# Fitting an antibody to a helical face of a RelE/StbE toxin

A binder that covers a charged protein surface must replace the water it displaces with suitable polar partners, while fitting nonpolar side chains against whatever hydrophobic surface lies between the charges. This was the problem posed by a type II toxin-antitoxin mRNA interferase toxin of the RelE/StbE family from Paracoccus. The site comprised helices rich in glutamate and arginine, interspersed with nonpolar residues and bordered by a largely hydrophobic strand.

Target sequence: MKTLLIAEPAGRDLEAIVDYIARENPAAAENVYRQIARTAAKLPEFPALGRPGRFSGTREMNVAGSPYLIVYEVNVEAVTILAVFHTSRNLAAALRDRMEGS

Starting antibody Fv: VH: QVQLVESGGGVVQPGRSLRLSCAASGFTFSLYRMHWVRQAPGKGLEWVALIFAKIGQTYYSDSVKGRFTISRDNSKNTLYLQLKSLRPDDTAVYYCVGFTLFISSPDGLHWGQGTLVTVSS VL: DIQMTQSPSSLSASIGDRVTITCRASRHVNDDFNWYQHKPGRAPKLLIYEATNLQAGVPSRFSGSGSGTDFTFTISSLQPEDFATYYCQQNYLFFMAFGGGTKVDIK

Predicted structure:
């Protein structure tokens, strides 16, 4: 089973999502965090669960029950979570900025 | 091996300040949401504060809000608690606790051994 | 915040007795629910995680059940080393919340 790695920008994405929601509804914020984290935790065992991503070499997995998308990559030893985005974003632009500028 | 080691406890007078530290090793500290939990003599366990791993958003129990400050330094694998305006009812053993959802339970949960803070005249 | 109502606050029992402790959360916490044993001078020891799962190295006489709001912890046959205080803890919201504890004393 592969190792799960969380890129620093992805960790910041998740916590920003939680902070935003928690201003109005702390219980909803934790539920969203939990849904995203548990979805990510499946990927080392099931790395093909997501679809081929918009950016070459990436895969994308919708988080059931929430409007969030996990962007990840699969290597021989590891699955790395690269980003967590709200599905209303311009994902191609956001991914390009992350992958080329980061 | 996983370790969380608290330090900085001691005897202080009411109204004074104290800073607790918790040194982490044997796990990826930057994946963990960190907490302080305390137990006053003869009382139960009470959650005190938490800090998220990356952005560092913080939350406090009502009993300490405005008086205590939780912080972390991921480059040093260290969690802190600044205790200000101490009262006798802040007397407790203070535990450092780490939690992450990115590792399956129970391996995503770690407790320290505690450090004693005594607030008395 | 989630309130945790644990009962009883204390009990006396004999070696070999079945001991049952209950805990109610003020809102639904699914199965993100732990049980700890705490002895003076030591850190709390995790016994049961995710409501029903026995921690490695914990004797099978310990068990947990329940989900959502109502949780039960059982010691099927009390042993001398089981005299301690037991705590429930929800881990569903990003705040930890603990029950008030149950002190188990020898009768």
């Amino acid at each position: 089973m592969k190792t799960l790695l969380i890129a620093e920008p992805a960790g910041r994405d998740l916590e920003a999502i939680v902070d935003y929601i928690a201003r109005e509804n702390p219980a909803a914020a934790e539920n969203v965090y939990r849904q995203i984290a548990r979805t990510a935790a499946k990927l080392p065992e099931f790395p093909a669960l997501g679809r081929p991503g918009r950016f070459s070499g990436t895969r994308e997995m919708n988080v059931a029950g929430s409007p969030y998308l996990i962007v990840y990559e699969v290597n021989v030893e590891a699955v790395t979570i690269l980003a967590v985005f709200h599905t209303s974003r311009n994902l191609a632009a956001a991914l390009r900025d992350r992958m080329e500028g980061s | 091996q996983v370790q969380l080691v608290e330090s900085g406890g001691g005897v202080v007078q009411p109204g004074r300040s104290l800073r607790l530290s918790c040194a982490a090793s044997g796990f990826t500290f930057s994946l963990y949401r960190m907490h302080w939990v305390r137990q006053a003599p003869g009382k139960g366990l009470e959650w005190v504060a938490l800090i998220f791993a990356k952005i560092g958003q913080t939350y406090y129990s009502d009993s300490v809000k405005g008086r205590f400050t939780i912080s972390r330094d991921n480059s040093k694998n260290t969690l802190y608690l600044q205790l200000k305006s101490l009262r006798p009812d802040d007397t407790a053993v203070y535990y450092c606790v780490g939690f992450t959802l990115f590792i399956s339970s129970p391996d995503g949960l770690h407790w320290g051994q505690g450090t004693l803070v005594t607030v008395s005249s | 915040d989630i309130q945790m109502t644990q009962s009883p606050s204390s009990l006396s029992a004999s070696i070999g007795d079945r001991v049952t402790i209950t805990c109610r959360a003020s809102r639904h916490v699914n199965d993100d629910f732990n049980w700890y044993q705490h002895k003076p001078g030591r850190a709390p020891k995790l016994l049961i995680y995710e409501a029903t799962n026995l921690q490695a190295g914990v004797p099978s006489r310990f068990s947990g059940s329940g989900s959502g709001t109502d949780f039960t912890f059982t010691i099927s046959s009390l042993q001398p080393e089981d005299f301690a205080t037991y705590y429930c803890q929800q881990n569903y919201l990003f705040f930890m919340a603990f029950g008030g504890g149950t002190k188990v004393d020898i009768k």

Numbering is sequential along each chain and follows no antibody scheme. Binder residues are marked HC (heavy chain) or LC (light chain), and unmarked residues belong to the target. All structures and outcomes here were predicted by a model rather than measured, and real binding may differ.

In the starting design, CDR-H2 lay against the helix carrying E15, while HC F102 of CDR-H3 occupied a nonpolar patch formed by L4, I6, L14, A37 and A40. Salt bridges joined HC R33 to E30, and LC D32 to R34 and R38. Each variant was made from, and compared with, the current lead, which was initially this design.

## 1. HC positions 55 and 59

Changing HC I to K at position 55 and Y to M at position 59 gave a variant predicted to bind far more weakly. HC I55 had rested against R12, E15 and A16, whereas HC Y59 only grazed A22. The variant could not be placed reliably, so repulsion between the lysine and R12 remained conjecture. The starting design was retained.

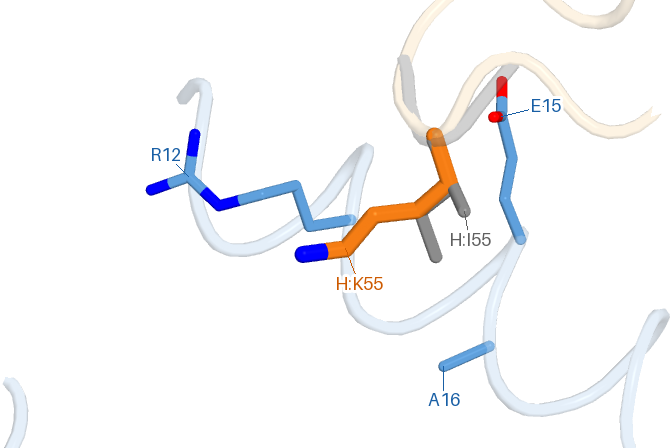
HC I to K at position 55, overlaid on the earlier pose, with the old side chain gray, the new one orange and target R12, E15 and A16 blue. These views use one predicted model apiece and draw its polar contacts as dashes; only those that persist from model to model count as bonds in the text.

## 2. HC position 101 and LC position 93

With HC L to T at position 101 and LC L to F at position 93, predicted binding was much weaker, and neither substitution was kept. HC L101 had lain against R34 and A37, and LC L93 against A27. No dependable arrangement emerged to show which replacement was responsible.

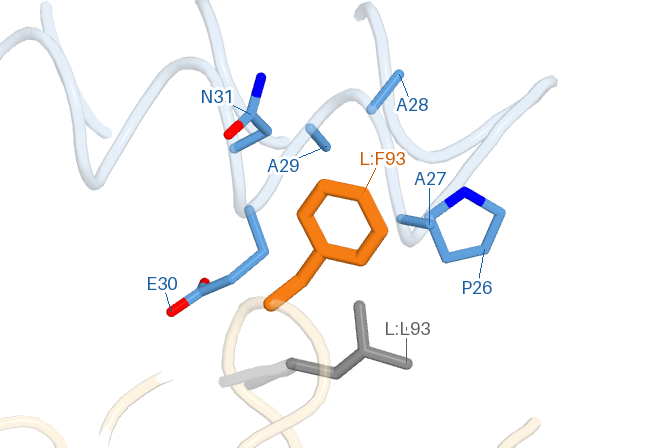
LC L to F at position 93, overlaid on the earlier pose beside target residues P26 to N31.

## 3. HC positions 33 and 57

The variant combining HC R to V at position 33 with Q to L at position 57 was predicted to bind far more tightly and became the current lead. The salt bridge from HC R33 to E30 disappeared, and the valine merely brushed Y33. HC L57 retained the glutamine's contact with D19 and added V18. Better nonpolar packing, or removal of a bulky charge, may have outweighed the lost ion pair.

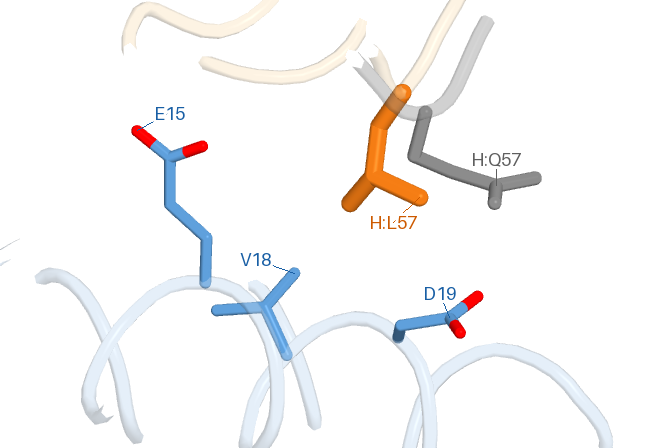
HC Q to L at position 57, with target E15, V18 and D19.

## 4. HC position 31 and LC position 91

HC L to I at position 31, together with LC N to T at position 91, left predicted binding about the same, and the lead stood. In the lead, HC L31 met I6 and LC N91 only skimmed R34. Neither replacement held a persistent contact, suggesting that these interactions contributed little.

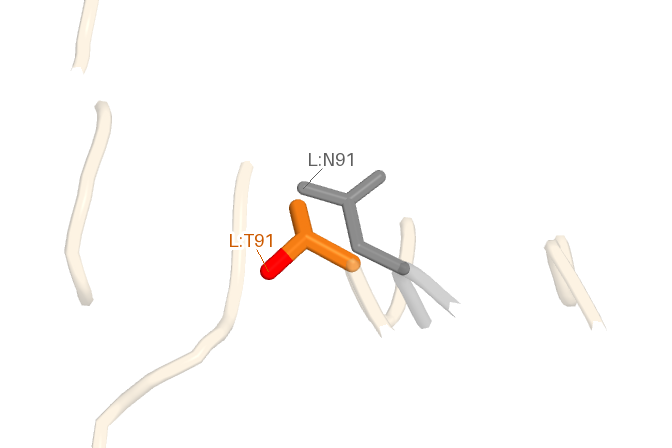
LC N to T at position 91, with no target residue near enough to draw.

## 5. HC positions 31 and 53

Substituting HC L to Q at position 31 and A to V at position 53 greatly weakened predicted binding, and the variant was discarded. The glutamine lost contact with I6, while the valine preserved the backbone hydrogen bond to E15. Because losing I6 had been tolerated in variant 4, the contacts did not explain the decline. Glutamine's polarity or crowding by the branched valine may have contributed.

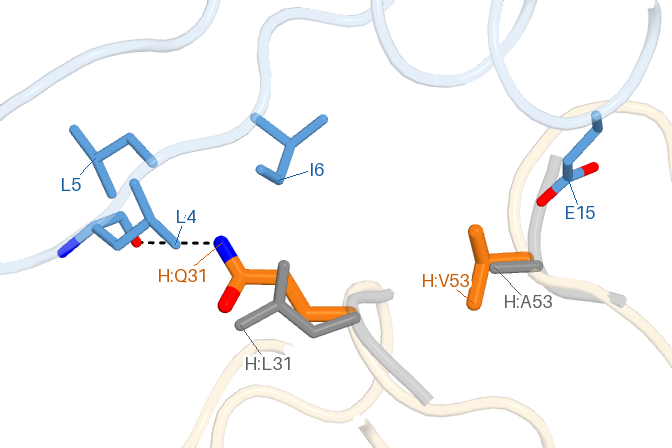
HC A to V at position 53 and L to Q at position 31, with target L4, L5, I6 and E15.

## 6. HC position 101 and LC position 93

A variant carrying HC L to D at position 101 and LC L to N at position 93 was predicted to bind far more weakly and was dropped. HC L101 had covered Y33, R34 and A37, but the aspartate found no lasting partner. LC N93 still touched E30, without the leucine's backbone hydrogen bond to it or its contact with Y33. Neighbouring CDR-L3 contacts also shifted. Short polar side chains probably substituted poorly for leucine around the Y33 ring.

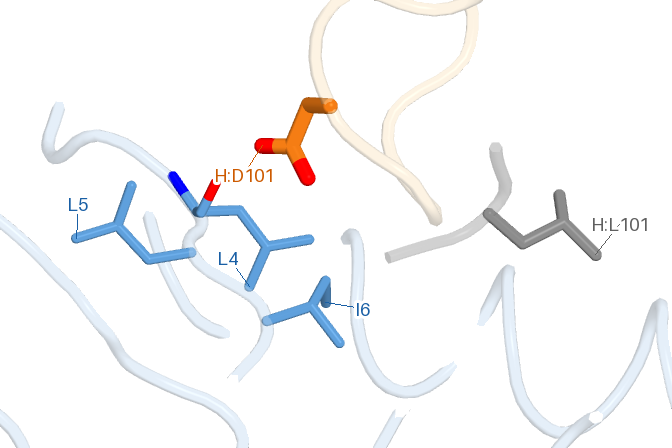
HC L to D at position 101, with the old binder overlaid on the new pose near target L4, L5 and I6.

## 7. HC positions 54 and 55

After HC K to A at position 54 and I to G at position 55, the antibody was predicted to bind much more tightly, and both substitutions were carried forward. HC A54 gave up the lysine's salt bridge to E8 but stayed against G11, and neither position still leaned on R12 or E15. Both kept their backbone hydrogen bonds to E15, and HC G56 and HC L57 now formed such bonds too. Smaller side chains and glycine's flexibility plausibly let the loop settle around the glutamate.

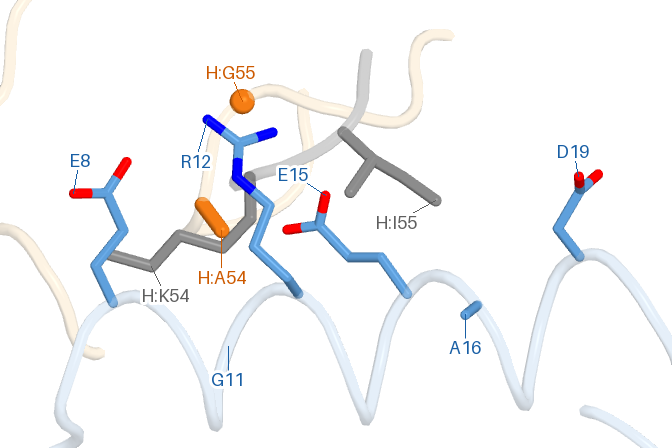
HC K to A at position 54 and I to G at position 55, with target E8, G11, R12 and E15.

## 8. HC position 57 and LC position 92

Pairing HC L to V at position 57 with LC Y to N at position 92 made little difference to predicted binding, so the lead remained. The valine kept its contacts with E15, including the backbone hydrogen bond, but fell short of V18 and D19. LC N92 hydrogen bonded to E30 where the tyrosine had rested against it, and LC N30 no longer lay against R34. The new bond may have offset the lost packing.

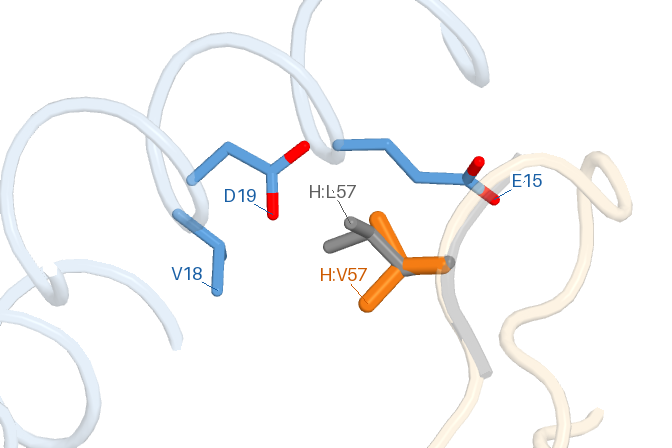
HC L to V at position 57, with target E15, V18 and D19.

## 9. HC positions 53 and 55

The combination of HC A to M at position 53 and G to Y at position 55 was predicted to bind more weakly and was not adopted. The methionine made only glancing contacts with I6, L14, E15 and Y33. HC Y55 kept the backbone hydrogen bond to E15 and HC F102 gained Y33, but HC L57 lost its bond to E15. Added bulk may have distorted the loop.

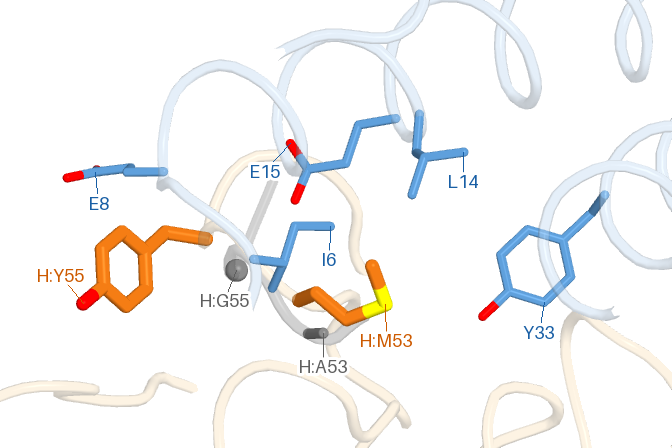
HC A to M at position 53 and G to Y at position 55, with target I6, L14, E15 and Y33.

## 10. HC positions 57 and 102

HC L to Y at position 57 and F to S at position 102 produced a large loss of predicted affinity, leaving the lead in place. HC L57 had engaged E15, V18 and D19, and HC F102 had filled the nonpolar patch. A small polar serine would be expected to cover that patch poorly, although the modelled complex was too uncertain to confirm this.

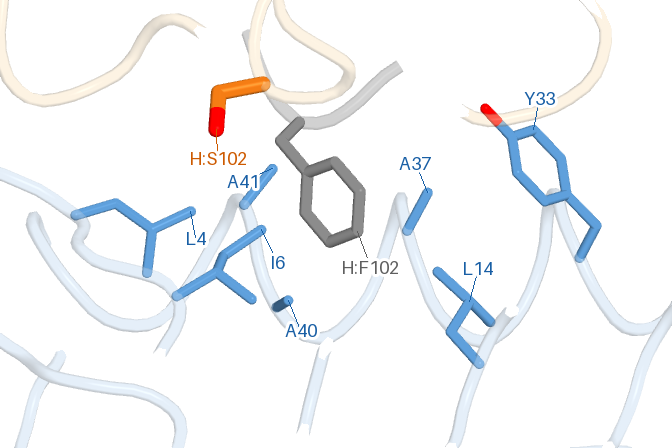
HC F to S at position 102, with target L4, I6, L14, A37 and A40.

## 11. LC positions 32 and 93

With LC D to E at position 32 and L to V at position 93, the variant was predicted to bind about as tightly as the lead, which was retained. The longer acid kept the salt bridge to R34 and also reached R38. The valine remained against E30 and Y33 but lost V18. Either the effects cancelled or both were small.

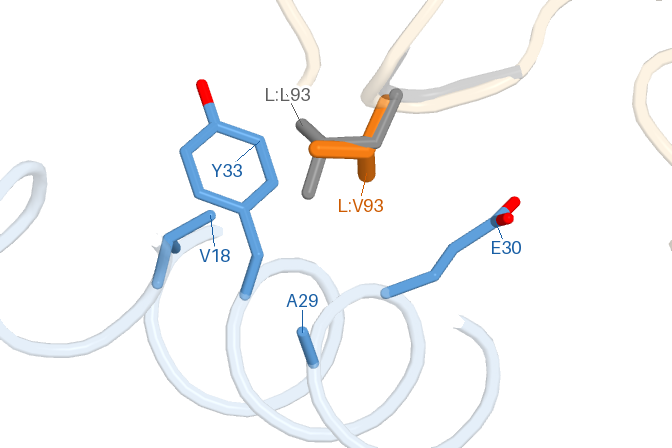
LC L to V at position 93, with target V18, A29, E30 and Y33.

## 12. HC positions 101 and 102

Changing HC L to Y at position 101 and F to M at position 102 weakened predicted binding, and the pair was set aside. The tyrosine retained Y33 and R34, reached R38 and hydrogen bonded to E30. The methionine, however, covered only L4 and A37 of the nonpolar patch, and the LC lost interactions with V18, E30 and R34. These losses apparently outweighed the tyrosine's additions.

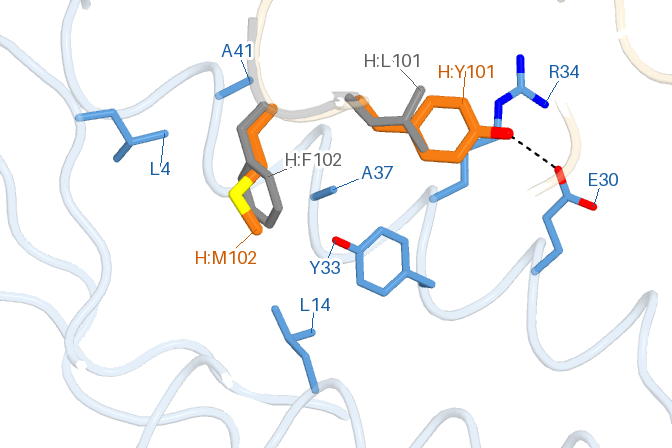
HC F to M at position 102 and L to Y at position 101, with target L4, E30, Y33, R34 and A37.

## 13. HC positions 31 and 101

For HC L to R at position 31 with L to F at position 101, the prediction was far weaker binding, and the lead was unchanged. HC L31 had contacted L4 and I6, and HC L101 had contacted Y33 and R34. A charge beside the hydrophobic strand or a rigid ring against the helix could have interfered, but no trustworthy structure was available to distinguish them.

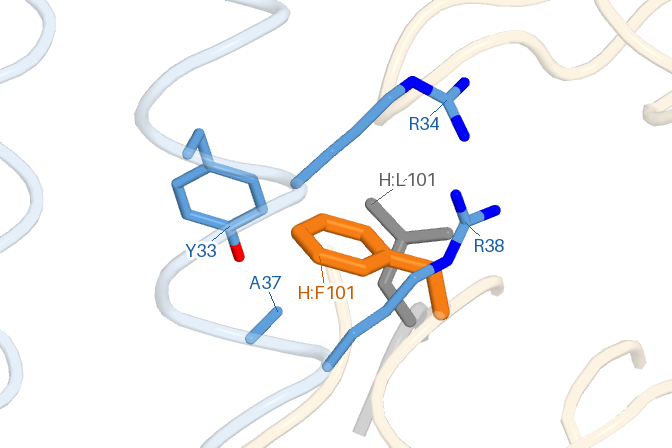
HC L to F at position 101, overlaid on the earlier pose beside target Y33, R34, A37 and R38.

## 14. HC position 102 and LC position 93

HC F to L at position 102 and LC L to V at position 93 left predicted affinity essentially unchanged and were not carried forward. The leucine held L4, I6 and A37 while relinquishing L14 and A40, and the valine again lost V18. An aromatic ring therefore seemed dispensable in the patch when leucine took its place.

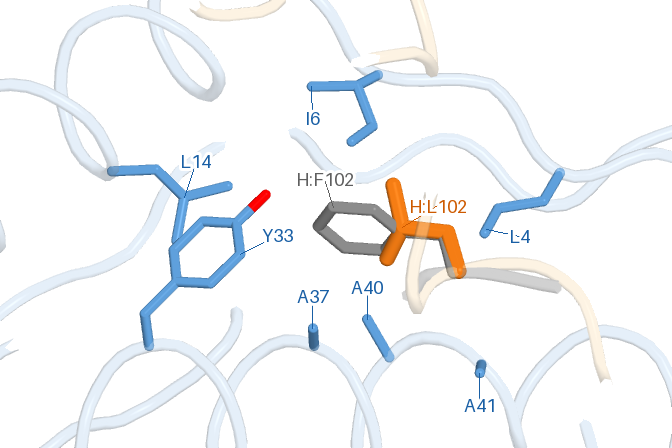
HC F to L at position 102, with target L4, I6, L14, A37 and A40.

## 15. HC position 31 and LC position 92

The variant with HC L to I at position 31 and LC Y to R at position 92 was predicted to bind much like the lead and did not replace it. The isoleucine kept I6 but lost L4, and the arginine turned a packing contact with E30 into a salt bridge. Such ion pairs often yield little, because both charges must shed water to form them.

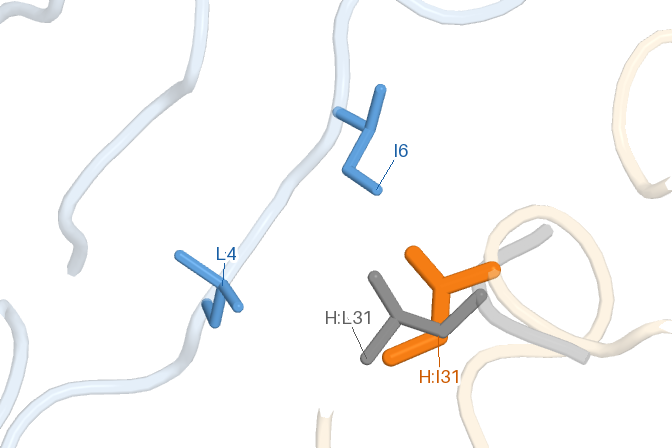
HC L to I at position 31, with target L4 and I6.

## 16. HC position 54 and LC position 93

Introducing HC A to L at position 54 and LC L to Y at position 93 gave weaker predicted binding, so the lead was kept. HC L54 extended beyond G11 to E8, R12 and E15, while LC Y93 retained E30 but lost V18 and Y33. Although LC Y92 and LC F94 gained contacts, hydrogen bonds from HC L57 to E15 and LC N30 to E30 disappeared. The larger side chains may have displaced their loops.

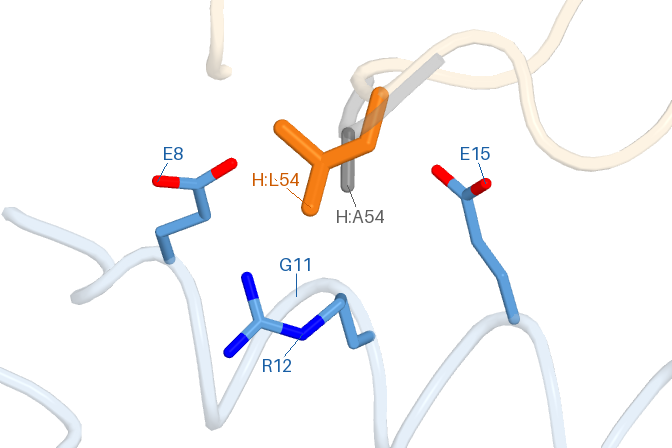
HC A to L at position 54, with target E8, G11, R12 and E15.

## 17. HC positions 52 and 102

HC F to K at position 52, combined with F to Y at position 102, sharply reduced predicted affinity and was rejected. The lysine kept E15 but abandoned V18 and Y33, and HC L57 lost both V18 and its hydrogen bond to E15. The tyrosine retained the patch except for L14. Each substitution brought a polar group to a nonpolar surface, and either could have been costly.

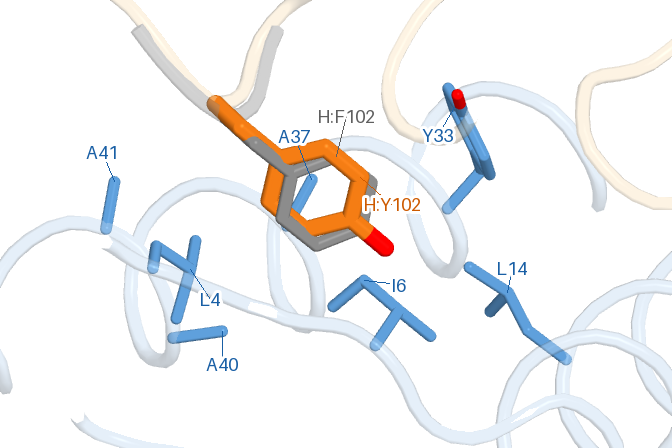
HC F to Y at position 102, with target L4, I6, L14, A37 and A40.

## 18. HC positions 55 and 102

A variant bearing HC G to L at position 55 and F to Y at position 102 was predicted to bind far more weakly and was not retained. HC L55 added packing against R12, E15 and A16, yet HC L57 lost its hydrogen bond to E15, HC F52 lost V18 and HC L31 lost L4. The tyrosine again missed L14. Loop displacement and a poorly accommodated hydroxyl were both plausible causes.

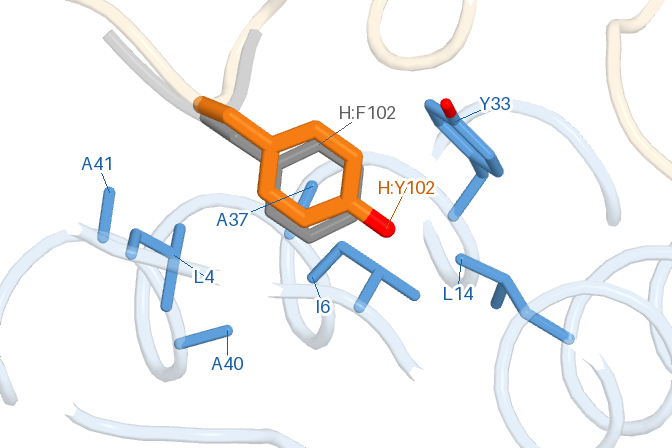
HC F to Y at position 102, among target L4, I6, L14, Y33, A37 and A40.

## The resulting design and the preferences of the site

Variant 7 was the best design overall and was predicted to bind far more tightly than the start. It carried HC R to V at position 33, K to A at position 54, I to G at position 55 and Q to L at position 57.

Final sequence: VH: QVQLVESGGGVVQPGRSLRLSCAASGFTFSLYVMHWVRQAPGKGLEWVALIFAAGGLTYYSDSVKGRFTISRDNSKNTLYLQLKSLRPDDTAVYYCVGFTLFISSPDGLHWGQGTLVTVSS VL: DIQMTQSPSSLSASIGDRVTITCRASRHVNDDFNWYQHKPGRAPKLLIYEATNLQAGVPSRFSGSGSGTDFTFTISSLQPEDFATYYCQQNYLFFMAFGGGTKVDIK

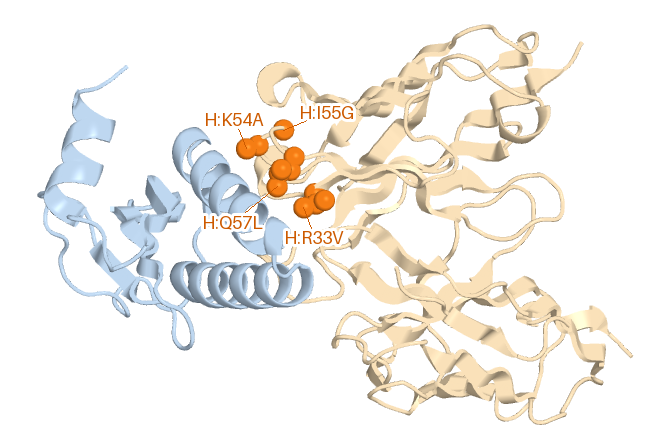
The whole final complex, with the target pale blue, the binder pale orange and side chains differing from the start as orange spheres.

Because substitutions came in pairs, preferences at single positions remained inferences. Around E15, the predictions favored a compact CDR-H2, with alanine at HC positions 53 and 54, glycine at 55, and backbone hydrogen bonds from HC residues 54 to 57. On the nonpolar surfaces they favored phenylalanine or leucine at HC position 102, phenylalanine at HC position 52 and leucine at HC position 101. Leucine or valine suited HC position 57 and LC position 93, and leucine or isoleucine suited HC position 31.

LC N30, LC D32 and LC N91 supplied polar partners for E30 and R34, but variants with further salt bridges showed no predicted gain. The predictions disfavored bulk at HC positions 53 to 55, aromatic rings at HC position 101 or LC position 93, and polar or charged replacements at HC positions 31, 52, 101 and 102.